User: What chemical problem does a binder face on this PemK-family toxin from an unclassified Campylobacter?

Reply: The site mixes greasy and aromatic side chains with positive charges and exposed backbone. A binder has to cover the greasy parts without leaving polar groups buried and unpartnered. Every structure and binding outcome discussed here is computed, not measured.

User: The target is: MGLVLYGKWNRIKKEINNKENKRIKVGKIYWVHVGYNIGSEVYGKGNKFVRPVLVVKQINNIGLFLGIPLSSRNNKLYYEFIDSKNKVQYAMMFQIRTFSSKRVINLYGAIDDKSLLDIKNKIKDLYNL

The starting design, a helical minibinder, is: SKEEEERRADARAARKGLKEAVKELKEEGLKLPVTEELKQLIHIQLLAEVRLIYPDKKKGKKFRRMSREEKIAFLKKKAKAILRELAQ

Backbone model:
């Protein structure tokens, strides 16, 4: 079963790599091809391995962004916020990673400014500056 | 606290691992321009990946037992993987 999913993700990844970089904005939440990953790493759901991802930094000129995958289920390590669709979301703070903007599918929603600032401050602690 | 000291030590190891990864990949002909902005993003990802290791029963225990030099080597390997993926 795992070998089949890795094979399927590898085919999708090749298709994604042929796409152009997309323009994305900090504070927006996009549907993203997160992929099928290893162990405890977050994976995307469904046939296209997708998950909502919050954008916290971007370098659009090289098509990169720093994103935090979202979960609908709580964990004590997640950051709870209410998104622009009035849904409770849990930002998986320790699953933060860089993504190519080619992985972006479409807009899902947004985070409020106060929650975004709080998340950025928590990332500074993680960044250890 | 001990947790804060551990995070700071891991951050230092990640910075060194990343510096070494960039140096080695440039010597191997990597064409990706590695700016300070990009290094900051990769640094954050490395530390986030370390936080995923700690809750794992087996991997967390192994990582805590690594020497500083072993952690640098481990994080250098991860940084190289990230850089190679970004360069594609």
């Amino acid at each position: 079963m795992g070998l089949v999913l890795y094979g399927k993700w590898n085919r999708i990844k090749k298709e994604i790599n042929n796409k152009e970089n997309k323009r994305i904005k900090v504070g927006k939440i996009y549907w993203v091809h997160v992929g099928y990953n290893i162990g405890s790493e977050v994976y995307g759901k469904g046939n296209k391995f997708v998950r909502p991802v919050l954008v916290v930094k971007q370098i659009n000129n090289i098509g990169l962004f720093l994103g935090i995958p979202l979960s609908s289920r709580n964990n004590k390590l997640y950051y709870e916020f209410i998104d622009s669709k009035n849904k409770v979301q849990y930002a998986m703070m320790f699953q933060i990673r860089t993504f190519s903007s080619k992985r972006v599918i479409n807009l899902y929603g947004a985070i409020d400014d106060k929650s975004l600032l709080d998340i950025k401050n928590k990332i500074k602690d993680l960044y250890n500056l | 606290s001990k947790e804060e000291e551990e995070r700071r030590a891991d951050a230092r190891a990640a910075r060194k691992g990343l510096k070494e990864a960039v140096k080695e990949l440039k010597e191997e002909g990597l064409k990706l321009p590695v700016t300070e902005e990009l290094k900051q993003l990769i640094h954050i990802q490395l530390l986030a990946e370390v936080r995923l290791i700690y809750p794992d029963k087996k991997k967390g225990k192994k990582f805590r037992r690594m020497s500083r030099e072993e952690k640098i080597a481990f994080l250098k390997k991860k940084a190289k993987a990230i850089l190679r993926e970004l360069a594609q």

What happens with lysine in place of the binder's Gln40?

Reply: Gln40, on the second helix, only grazes the target's Lys57. Predicted binding is about the same, and the swap is not kept. The variant has no reliable pose to explain why.

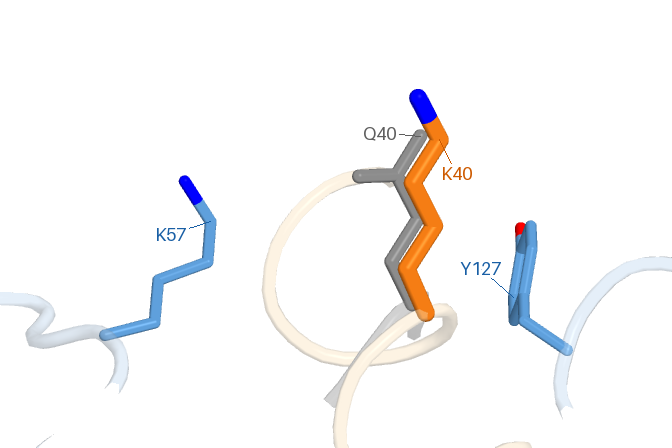
Lysine in place of Gln40 near target Lys57 and Tyr127, with the old side chain gray, the new one orange and target residues blue. Here and below, any dashes link polar atoms that lie close in one sampled model; only those that persist from model to model count as bonds in the text.

User: And glutamate in place of Gln45?

Reply: Gln45 lies against target Arg97 and hydrogen-bonds to Thr98, including its backbone. Predicted binding is weaker, with no dependable pose. Glutamate lacks the amide's hydrogen-bond donor, which the backbone may need.

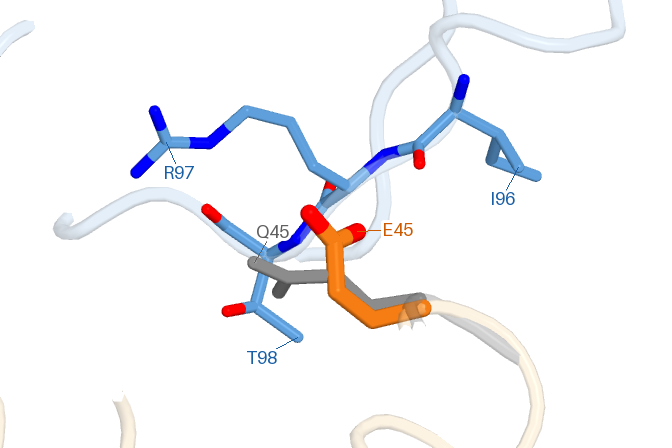
Glutamate in place of Gln45, overlaid on the earlier pose, with target Ile96, Arg97 and Thr98.

User: Leu52 just brushes target Glu41, Phe94 and Gln95. What about glycine there?

Reply: The calculation disfavors it and leaves the pose uncertain. Glycine offers nothing to pack with and probably loosens the helix.

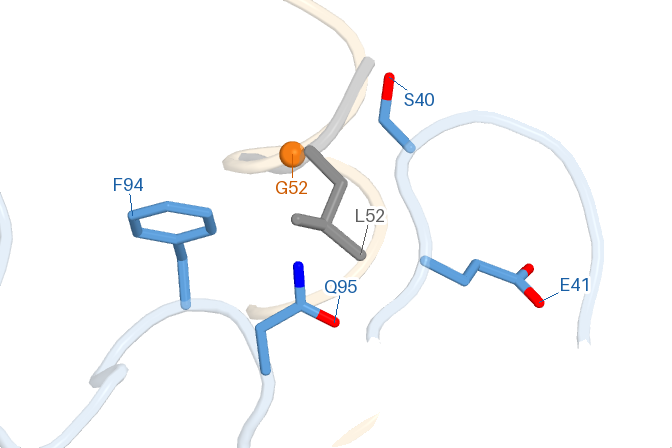
Glycine in place of Leu52, overlaid on the earlier pose, with target Glu41, Phe94 and Gln95.

User: How does phenylalanine do in place of Ile44?

Reply: Ile44 nestles among target Leu66, Ile96, Ile123 and Tyr127. The swap is a predicted loss, without a settled pose. The ring may be too bulky for this hollow.

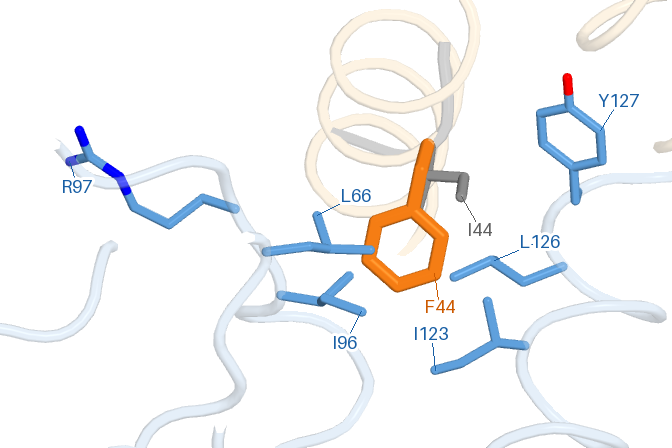
Phenylalanine in place of Ile44, overlaid on the earlier pose, with target Leu66, Ile96, Ile123 and Tyr127.

User: What about methionine in place of Ala48, which rests on target Ile96?

Reply: Predicted binding weakens, and the binder is not placed reliably. The helix likely sits too close here for a long side chain.

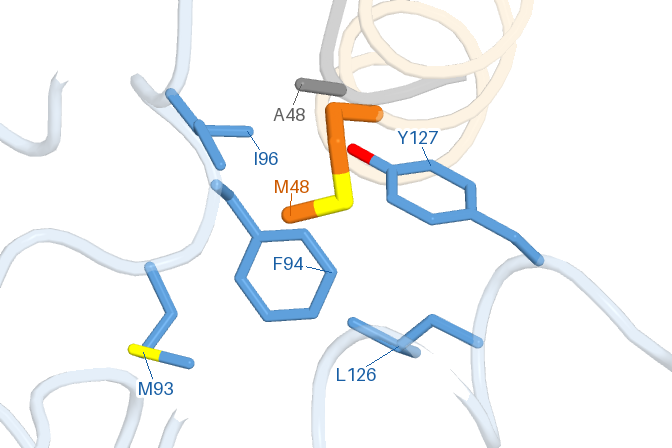
Methionine in place of Ala48, with target Phe94, Ile96 and Tyr127.

User: And proline in place of Glu85?

Reply: Glu85, on the fourth helix, has no lasting target contact. Proline is disfavored by the calculation and yields no trustworthy pose. It may distort the helix beside binder Leu86, which touches target Leu64.

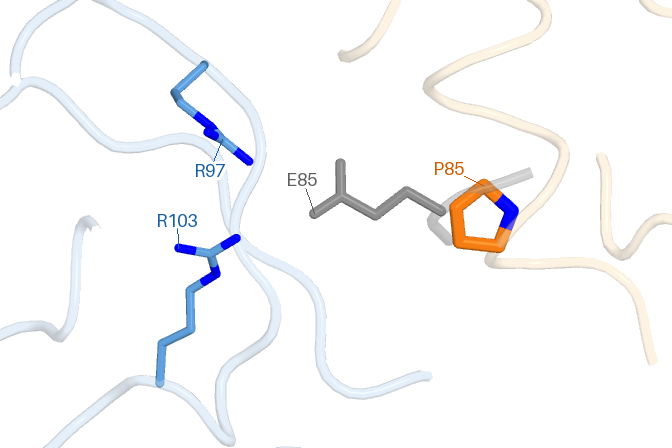
Proline in place of Glu85, overlaid on the earlier pose, with target Arg97 and Arg103.

User: Back at Leu52, with its faint contacts, what does tryptophan do?

Reply: It brings a predicted loss and an uncertain pose. The broad, rigid ring may not fit.

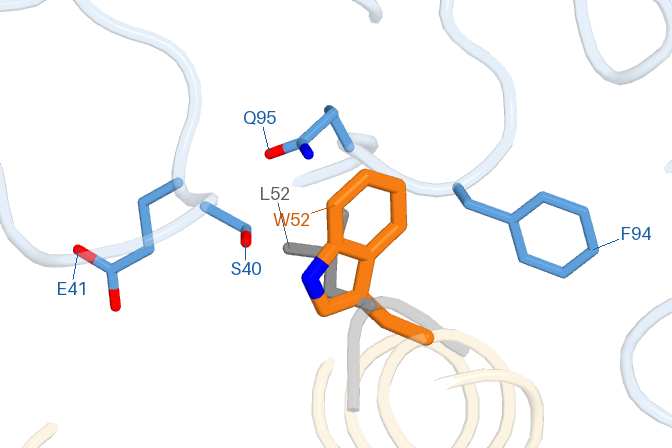
Tryptophan in place of Leu52, with target Glu41, Phe94 and Gln95.

User: And methionine in place of Leu52?

Reply: Replacing that same lightly touching leucine makes predicted binding far stronger, and this becomes the best design so far. Met52 settles against target Phe94. Its slim, flexible chain plausibly finds a fit that leucine, glycine and tryptophan cannot.

Elsewhere, binder Pro33 meets target Ile62, binder Leu38 meets target Leu64, and binder Glu85 forms a salt bridge with target Arg97. Binder Ala11 and Leu41 leave target Asn128 and Thr98, respectively, so the gain may reflect a wider reseating.

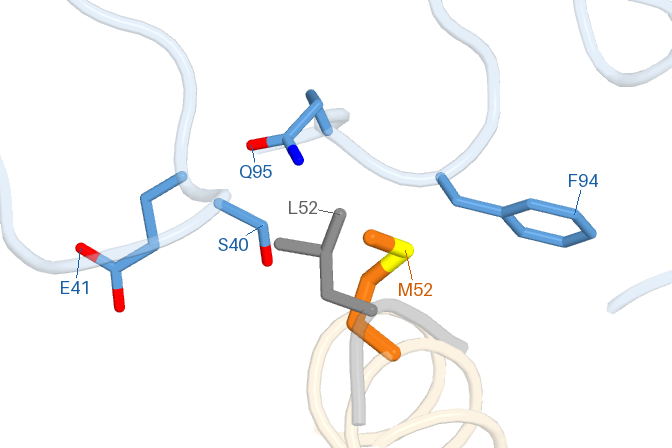
Methionine in place of Leu52, with target Glu41, Phe94 and Gln95.

User: With Met52 carried forward, what about lysine in place of Glu37?

Reply: Glu37 leans on target Ile59. The predicted loss is large, with no reliable pose. Removing a negative charge near target Lys57 could be the cause, perhaps compounded by repulsion.

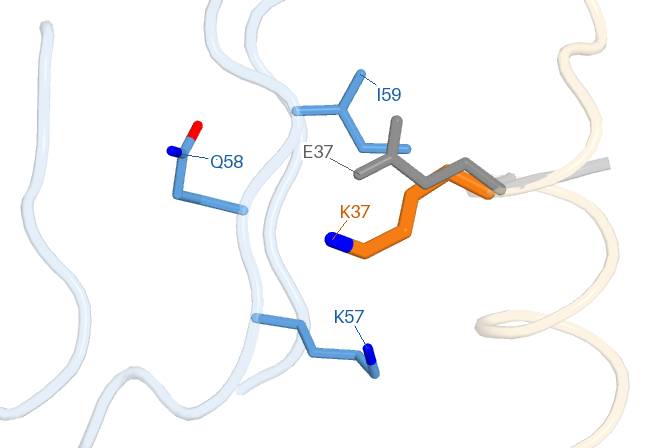
Lysine in place of Glu37, overlaid on the earlier pose, with target Lys57, Gln58 and Ile59.

User: What does tyrosine do in place of Gln45, the partner of target Arg97 and Thr98?

Reply: Predicted binding is much weaker, and the pose is unresolved. Like glutamate, tyrosine probably cannot reproduce the amide's hydrogen bonds, and it adds bulk.

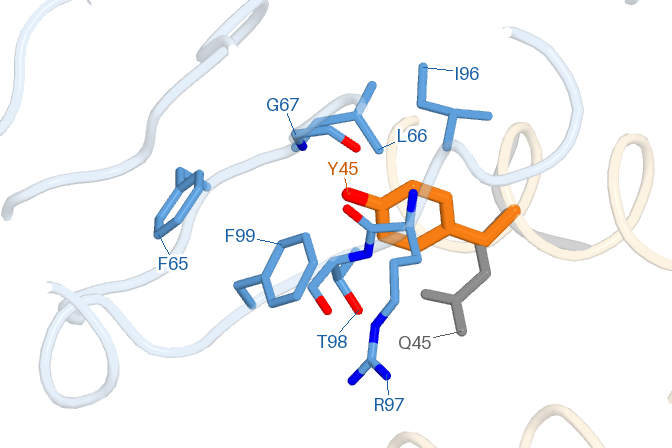
Tyrosine in place of Gln45, overlaid on the earlier pose, with target Ile96, Arg97 and Thr98.

User: The next round puts serine in place of Pro33, a loop residue against target Ile62. How does it fare?

Reply: The calculation strongly disfavors it. Ser33 holds no steady contact. Binder Arg51 comes to rest on target Leu126, but the Glu85 salt bridge goes, as does binder Leu86's contact with target Thr98. Proline likely supplies both a nonpolar surface and a stiff loop.

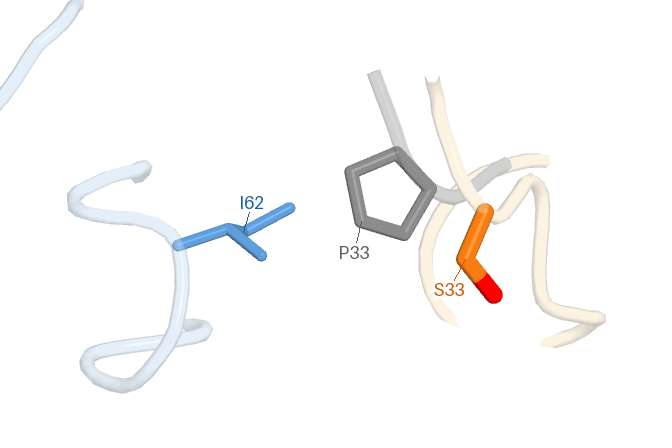
Serine in place of Pro33, with target Ile62.

User: How about leucine in place of Ala48?

Reply: In the best design so far, Ala48 touches target Phe94 and Tyr127. Leucine gives a large predicted loss and no dependable pose. Together with methionine, it suggests there is room only for something small.

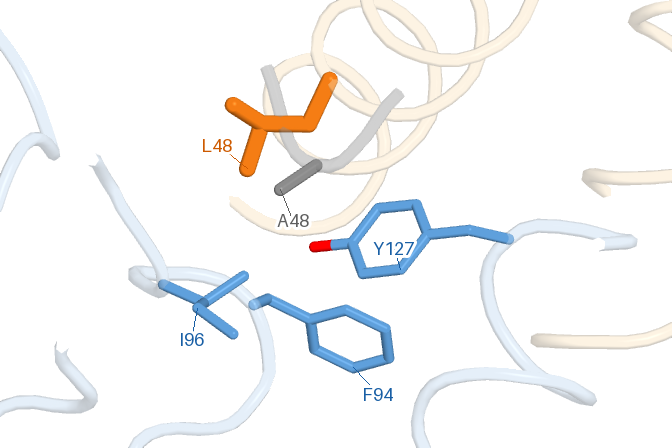
Leucine in place of Ala48, with target Phe94, Ile96 and Tyr127.

User: And leucine in place of Arg51?

Reply: Arg51 lies on target Phe94 and hydrogen-bonds to the backbone of target Leu126. Predicted binding barely changes, so arginine stays. Leu51 contacts both residues, while the hydrogen bond and the Glu85 salt bridge disappear. Nonpolar packing may offset those losses.

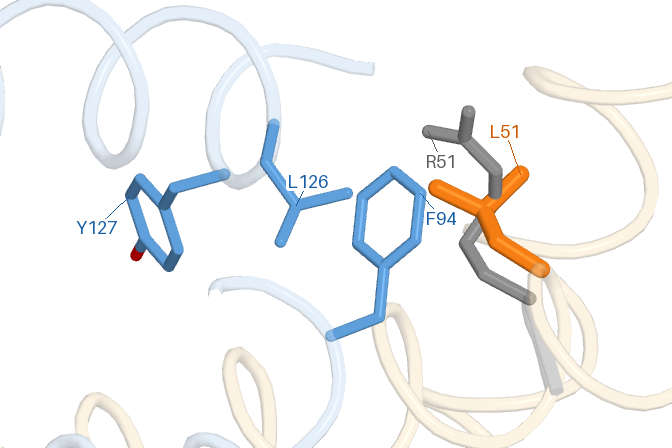
Leucine in place of Arg51, with target Phe94, Leu126 and Tyr127.

User: Leu41 contacts target Lys57, Ile59, Phe65 and Leu66. What happens with alanine?

Reply: The swap is favored by the calculation and joins Met52 in the best design so far. Ala41 touches only Ile59, and binder Leu38 leaves target Leu64. However, binder Glu37 now lies against target Lys57 and hydrogen-bonds to the backbone of target Asn60. The smaller residue may let this end of the helix seat better.

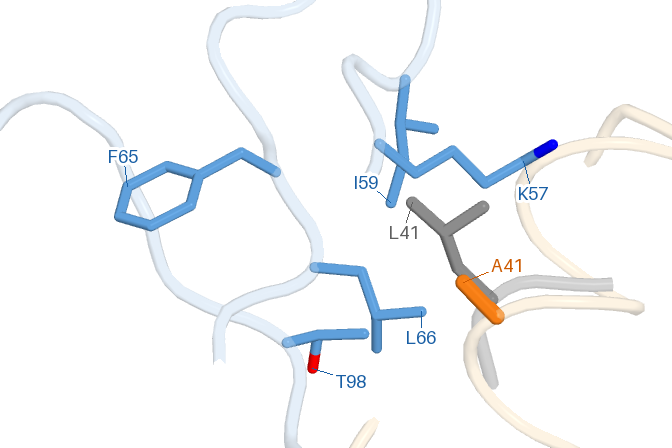
Alanine in place of Leu41, with target Lys57, Ile59, Phe65 and Leu66.

User: Given those Glu37 contacts, what does glutamine do in its place?

Reply: Predicted binding is far weaker, and the pose is uncertain. Glutamine keeps roughly the shape but drops the charge, so this and the lysine result both point to the carboxylate mattering.

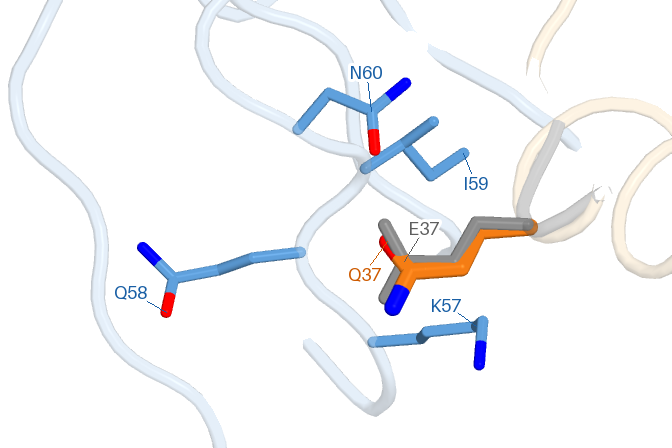
Glutamine in place of Glu37, overlaid on the earlier pose, with target Lys57, Ile59 and Asn60.

User: With Ala41 and Met52 present, what about phenylalanine in place of Ile44?

Reply: Ile44 now sits against target Ile96, Ile123 and Tyr127. The result is a large predicted loss, again without a settled pose. The hollow apparently still cannot take a ring.

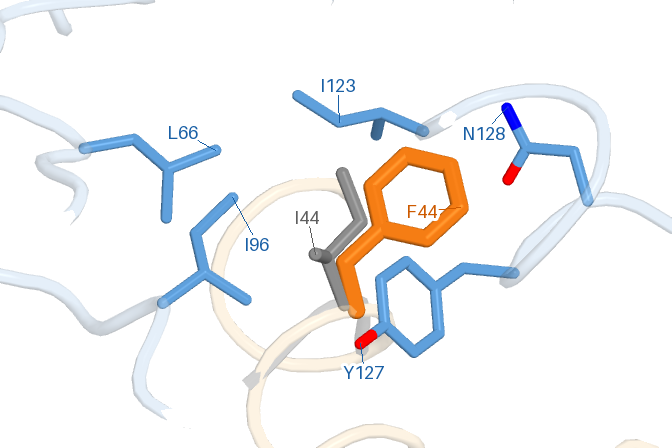
Phenylalanine in place of Ile44, overlaid on the earlier pose, with target Ile96, Ile123 and Tyr127.

User: And leucine in place of Pro55?

Reply: Pro55, on the second helix, makes no steady target contact. Leucine is a predicted gain and is kept. It reaches target Leu77 and Phe94, probably extending the greasy patch beside Met52, and it may also suit the helix better.

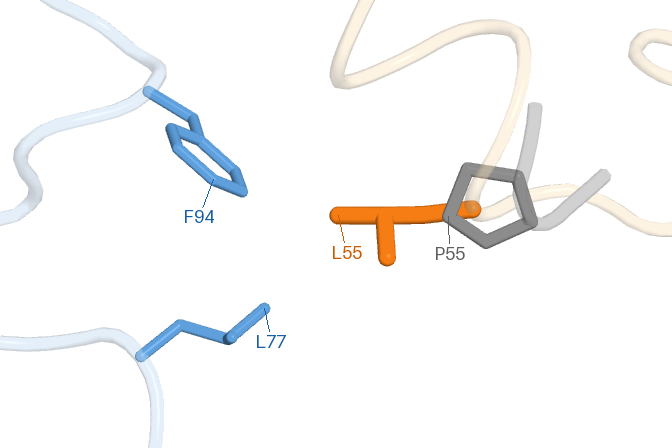
Leucine in place of Pro55, with target Leu77 and Phe94.

User: Which design is best overall?

Reply: The one carrying Ala41, Met52 and Leu55. Its interface is confidently modelled, and its predicted binding is far stronger than the starting design's.

Its sequence is: SKEEEERRADARAARKGLKEAVKELKEEGLKLPVTEELKQAIHIQLLAEVRMIYLDKKKGKKFRRMSREEKIAFLKKKAKAILRELAQ

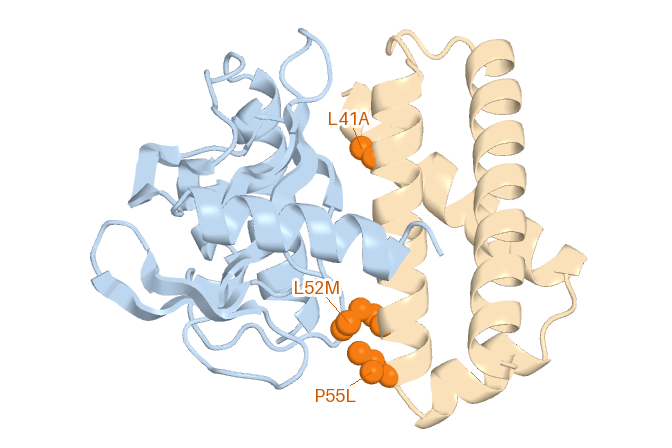
The final complex, with the target pale blue, the binder pale orange and side chains that differ from the start as orange spheres.

User: So what does this target want from a binder?

Reply: The predictions favor an interface carried mainly by the second helix. Binder Ile44 fills the hollow of target Leu66, Ile96, Ile123 and Tyr127, with small alanines on either side at 41 and 48. Flexible Met52 and nonpolar Leu55 cover target Phe94, while position 51 accepts arginine or leucine.

Among polar groups, they favor an amide at 45 for target Thr98 and a negative charge at 37 near target Lys57. At the edges, binder Pro33 rests on target Ile62, and binder Glu85 pairs with target Arg97 and Arg103.

They disfavor extra bulk at 44 and 48, glycine or tryptophan at 52, glutamate or tyrosine at 45, loss of the charge at 37, serine at 33 and proline at 85.